Designing a minibinder against the Pichia defective in cullin neddylation protein

The binder covers a largely helical surface of the target, where a stretch rich in aspartate and glutamate lies beside a hydrophobic patch lined with leucine, isoleucine, methionine and phenylalanine. The target is the defective in cullin neddylation protein from Pichia, and the sequence used may be just one domain of it.

Target sequence: MGKRKSGLEVTALTPPFYTSPIGSNAYNIPEEYEAILLDIYTRYTEEKPDIHLSDITKLLVDEIGIPENLVPKGDELTSWLIPGTDILDFEKWLYKGYFYLLLREHIDEVDMIWEDLWITLDPKIIEKGDLRSKRLYLTHINKLISVGKIDANSIGMLQTGGGGKVYVDFIDFFKLLGRIGAFS

Starting binder sequence: MSRIEEYLERREERYSSSSSSGGSSALERGERIFERLERAGPSDDPLLNLLIAAAHARREFFRRR

The binder has 65 residues and three helices. Helix 1 lies along the acidic stretch, helix 3 crosses the hydrophobic patch, and helix 2 touches both. Every structure and effect described here is a computed prediction, with no binding measurements behind it. Each candidate makes one change to the template, meaning the best design so far, and is compared with it.

1. With L47→Y, the candidate is expected to bind about as well as the template. In helix 3 of the binder, L47 rests against target T160 and L176. Tyrosine keeps the contact with L176 but trades T160 for P15, near the target's N-terminus. The position seems to have room for an aromatic ring, although exchanging one neighbour for another brings no evident benefit. The template keeps its leucine.

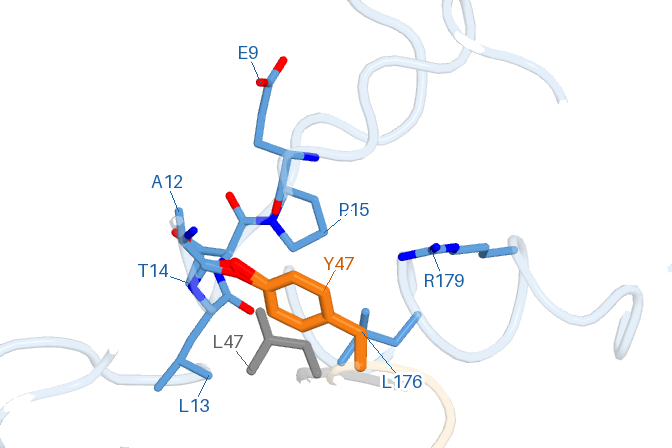
L47→Y beside target P15, L176 and R179, with the old side chain in gray, the new one in orange and the target's residues in blue. The close-ups each come from a single predicted structure, whose polar contacts are dashed; the text goes by what most predictions agree on, which may be fewer bonds.

2. R58→D is expected to give a far weaker binder. Binder R58, also in helix 3, lies against target D116 and forms a salt bridge with it. With aspartate there, no reliable bound arrangement emerges, so there are no new contacts to interpret. A reasonable inference is that losing the salt bridge is costly, and that placing a negative charge opposite D116 adds repulsion. Arginine stays.

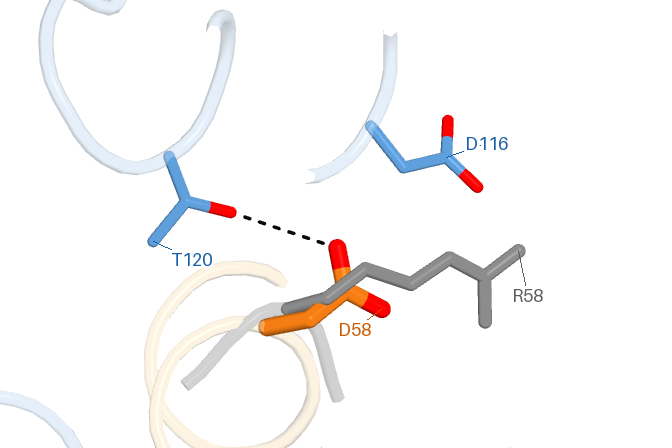
R58→D, shown with target D116 and T120.

3. The candidate carrying R58→Y is expected to be a much weaker binder. Tyrosine still touches target D116 but cannot form a salt bridge. Elsewhere, binder N49 gains target M157 and binder E60 gains target V147 and K149, while binder Y15 slips away from target D111 and E115. Since a neutral ring and an acid both fare so poorly, the likely requirement at position 58 is the charge pairing with D116, beyond simply filling the space. The change is discarded.

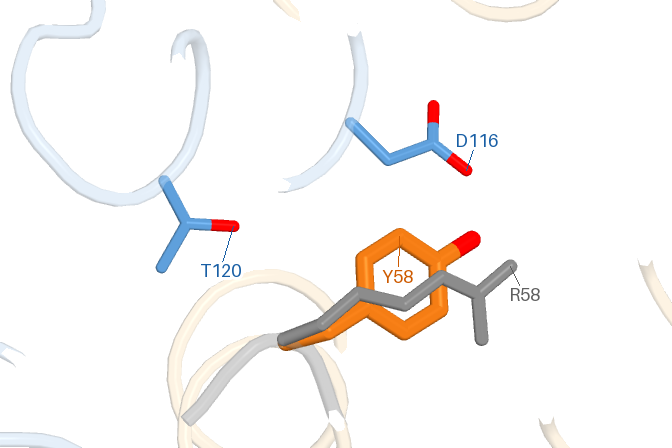
R58→Y, shown with target D116 and T120.

4. S19→K is expected to make the binder neither stronger nor weaker. Position 19 is in the serine-rich loop between the binder's first two helices, and neither serine nor lysine holds a lasting contact with the target. A positive charge can complement an acidic surface, but in a presumably mobile loop it may never settle against a partner. The template is unchanged.

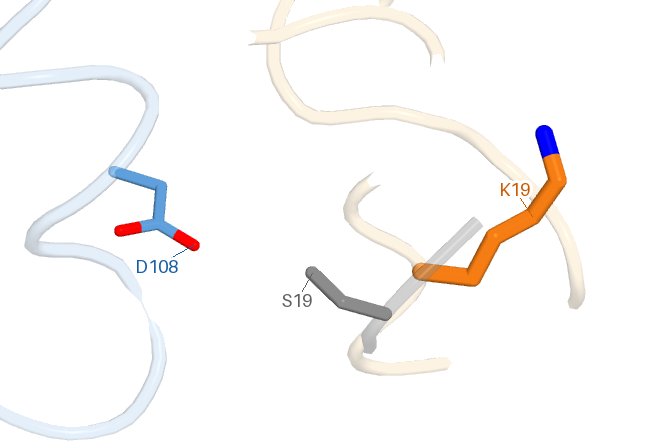
S19→K, with target D108 drawn.

5. After R14→L, predicted binding is about the same as the template's. Binder R14, in helix 1, forms a salt bridge with target E115, whereas leucine finds no stable partner. The hydrogen bond from binder R36 to the backbone of target G181 also disappears. This salt bridge therefore appears dispensable, unlike the one at position 58, perhaps because water competes well for these charges. With nothing gained, R14 is retained.

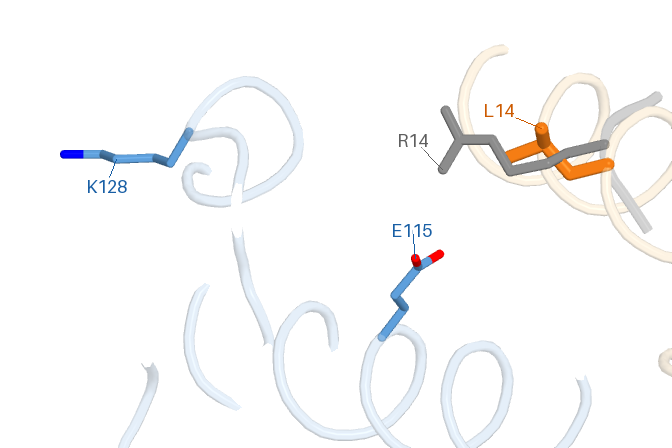
R14→L, with target E115 and K128 drawn.

6. L51→W is expected to produce a weaker binder. From helix 3, binder L51 nestles among target F173, L176, L177 and I180. Tryptophan keeps F173, L176 and L177 but loses I180. Both side chains are hydrophobic, so shape is the probable issue: the broad, rigid indole seems to fit this pocket less well than a branched leucine. The template keeps L51.

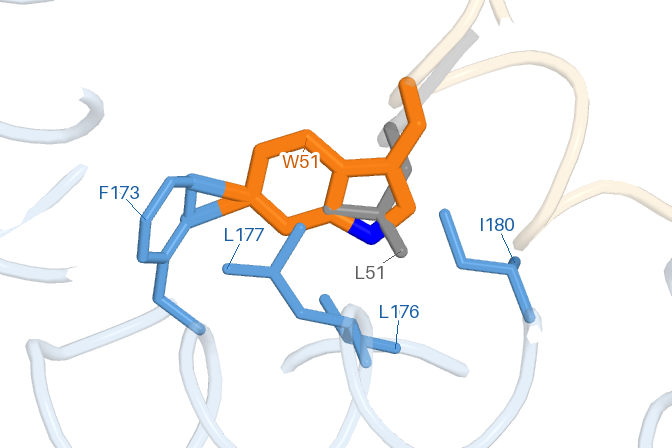
L51→W among target F173, L176, L177 and I180.

7. The Y7→F candidate is expected to be a comparable binder to the template. Binder Y7, in helix 1, lies against target E115, D116 and I119 and hydrogen bonds to both the side chain and the backbone of D116. Phenylalanine lacks the hydroxyl, gives up those bonds and sits against I119 and I126 instead. The nonpolar contact may compensate, or the hydrogen bonds may be worth little more than those the same groups would make with water. Tyrosine remains.

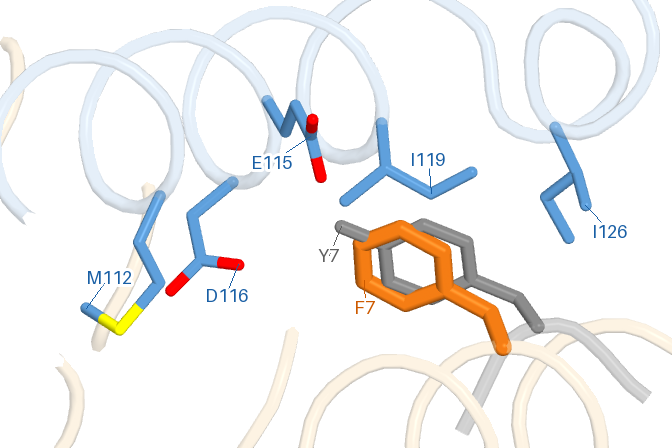
Y7→F, shown with target M112, E115, D116, I119 and I126.

8. With L27→Y, the design is expected to be a weaker binder. Position 27, in helix 2, touches target M112 with either side chain. The differences appear in helix 1, where binder Y7 loses its hydrogen bonds to target D116 and binder R11 no longer packs against that residue. The larger ring may displace the neighbouring helix. Candidate 7 did without the Y7 hydrogen bonds, so their loss is more plausibly a symptom than the whole cause. The change is dropped.

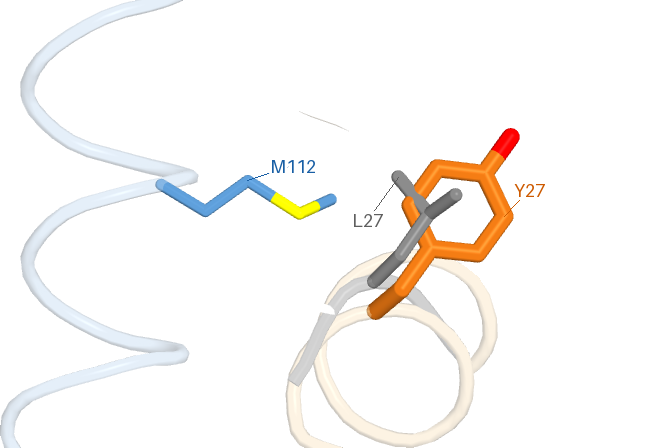
L27→Y next to target M112.

9. R14→G is expected to make a weaker binder than the template. The salt bridge to target E115 goes, along with binder Y7's hydrogen bonds to target D116 and binder R11's contact with target M112. Binder L48, N49 and E60 pick up target V10, M157 and V147, respectively, evidently without making up the difference. Leucine lost the same salt bridge at no apparent cost, which points to the backbone: arginine and leucine both favor helices, while flexible glycine may loosen helix 1. R14 stays in place.

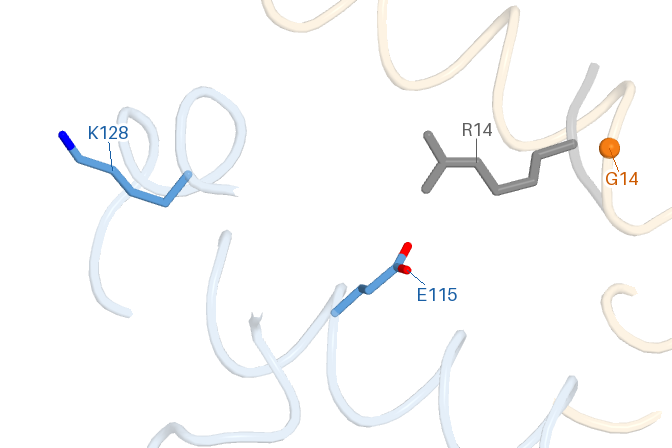
R14→G, with target E115 and K128 drawn.

10. For L50→I, binding is expected to be essentially unchanged. Binder L50, in helix 3, contacts target I141, and isoleucine touches M157 and L176 instead. Nearby, binder N49 gains target M157 while binder A53 loses target I145. The two side chains are the same size and differ in branching, so the change seems to redistribute the hydrophobic packing without improving it. It is not adopted.

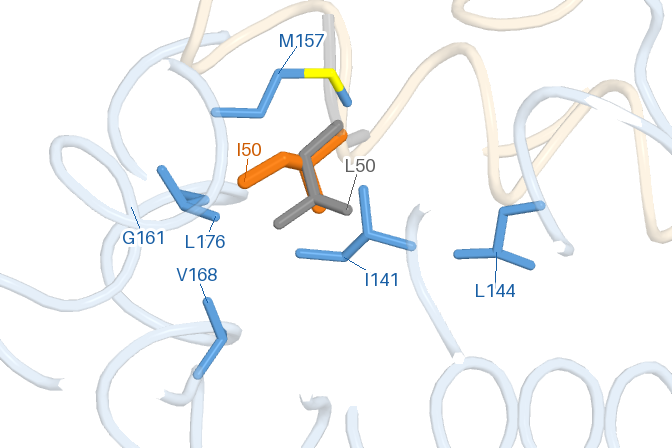
L50→I amid target I141, L144, M157, G161, V168 and L176.

11. R3→E is expected to give a stronger binder. Near the start of helix 1, binder R3 only grazes target P123 and I126, and glutamate just brushes P123. Binder N49 gains target M157, but that also happened in candidates that did not improve. The contacts do not explain this result. One possibility lies within the binder, since a negative charge near a helix's N-terminus interacts favorably with the helix dipole. This candidate becomes the template.

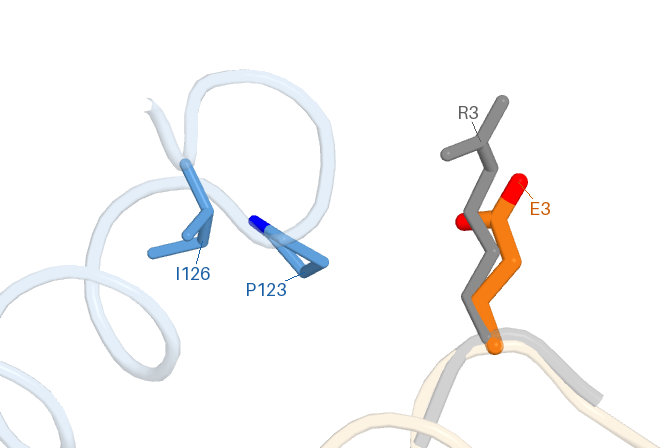
R3→E, shown with target P123 and I126.

12. The E31→W candidate is expected to be a far weaker binder than the new template. Binder E31, in helix 2, sits close to the like charge of target D116. Tryptophan removes that pairing but makes only glancing contact with target M112. Helix 1 also rearranges: binder Y7 exchanges its hydrogen bonds to target D116 for one to E115 and stops packing on E115, while binder I4 meets target P123. The bulky ring may disturb how the helices sit together, outweighing any electrostatic relief. E31 is kept.

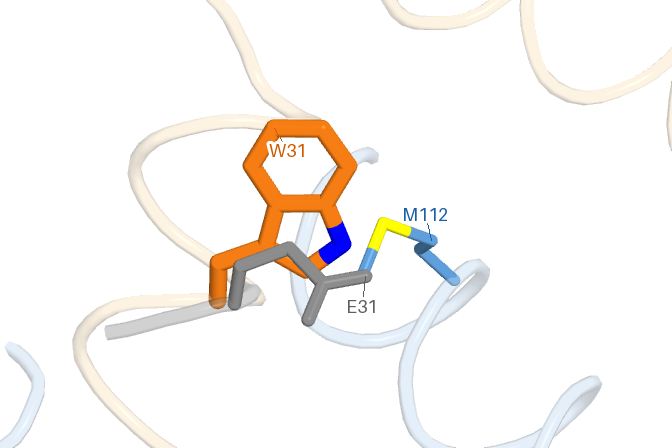
E31→W near target M112.

13. With F34→L, the design is expected to be a stronger binder. In the template, binder F34 in helix 2 presses against target M112, I113 and D116, while leucine touches only I113. Binder E31 is no longer close to target D116, and binder L50 gains target V168. The smaller side chain may let the binder settle more comfortably, removing a ring from beside the aspartate and easing the repulsion from E31. Touching more residues does not necessarily mean fitting better. The template now carries R3→E and F34→L.

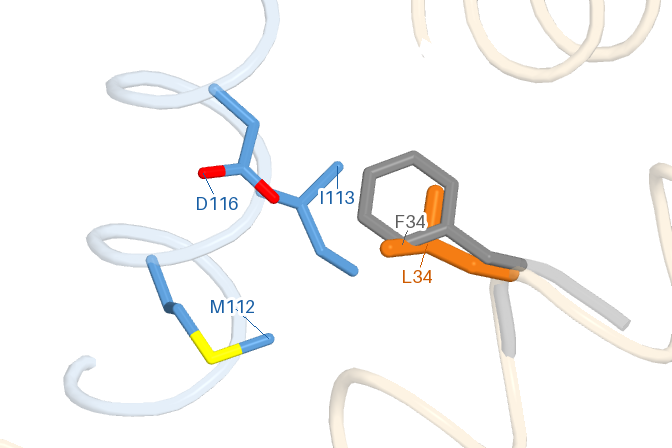
F34→L beside target M112, I113 and D116.

14. L50→F is expected to yield a stronger binder. In the current template, binder L50 contacts target I141, M157, V168 and L176. Phenylalanine keeps I141 and M157 and exchanges the others for L144 and I145. Around it, binder L47 gains target M157, and binder N49 and I52 gain target I150. There are losses too: binder L27 leaves target M112, binder R36 loses a hydrogen bond to the backbone of target I180, and binder D45 loses a salt bridge with target R179. Isoleucine added no volume and brought no gain on an earlier template, so the ring probably fills spare hydrophobic space. The change joins the template.

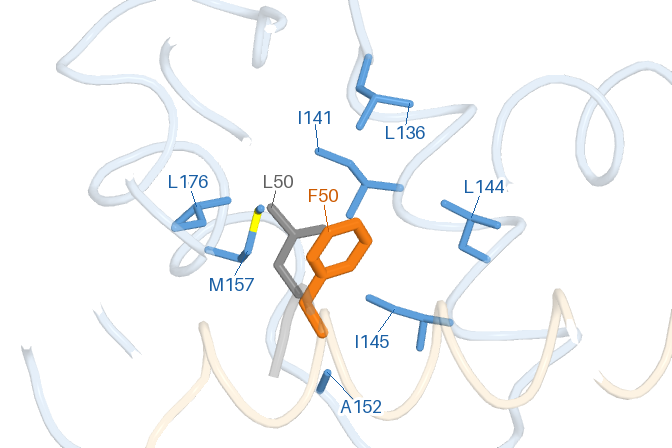
L50→F amid target L136, I141, L144, I145, A152, M157 and L176.

15. R10→G is expected to leave binding strength about where it is. Position 10, in the binder's helix 1, makes no persistent target contact as either arginine or glycine. Glycine was costly at position 14, so its effect apparently depends on location, for reasons the contacts here do not reveal. The template keeps R10.

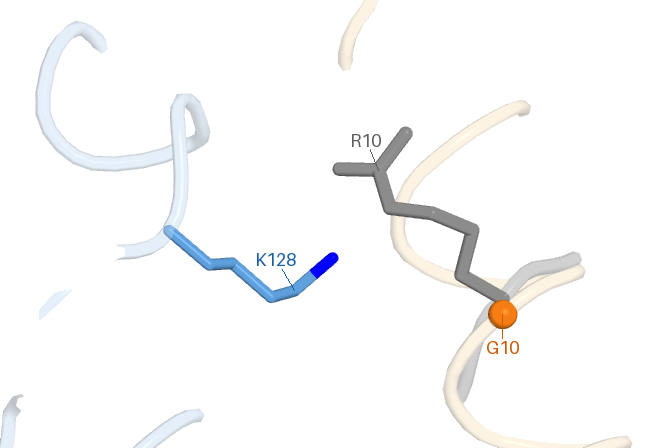
R10→G, with target K128 drawn.

The best design overall is candidate 14, which combines R3→E/F34→L/L50→F. It is expected to be a far stronger binder than the starting design, and its interface is predicted with confidence.

Final binder sequence: MSEIEEYLERREERYSSSSSSGGSSALERGERILERLERAGPSDDPLLNFLIAAAHARREFFRRR

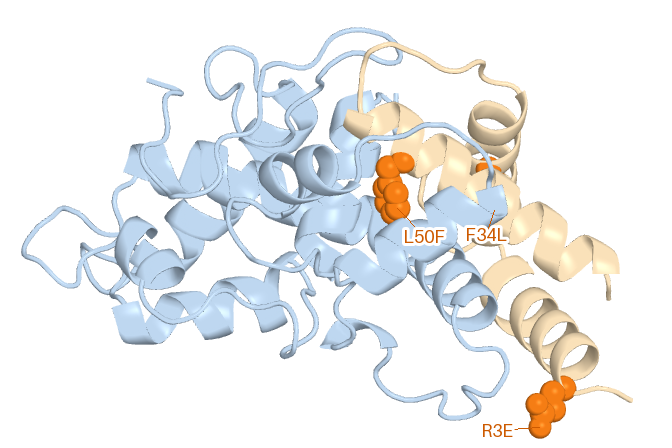
The whole final complex, with the target in pale blue, the binder in pale orange and the side chains that differ from the start as orange spheres.

The predictions favor a binder that fits the target's hydrophobic patch closely with helix 3. That means phenylalanine at binder position 50, against target I141, L144, I145 and M157, and leucine at 51, against target F173, L176, L177 and I180. Position 47 accepts leucine or tyrosine. Binder A53, A54, A57, F61 and F62 extend the modelled interface, though none was varied.

On the acidic side, the predictions favor arginine at binder position 58 to pair with target D116, and leucine over phenylalanine at 34, against target I113. Binder R11 and R29 form further salt bridges, with target D116 and E109, that remain untested. Position 7 takes tyrosine or phenylalanine against target I119, position 14 appears to need a helix-forming residue more than a charge, and glutamate is preferred to arginine at 3. The changes to avoid are those that give up the R58 salt bridge, put glycine at 14, or bring large rings to positions 27, 31 or 51.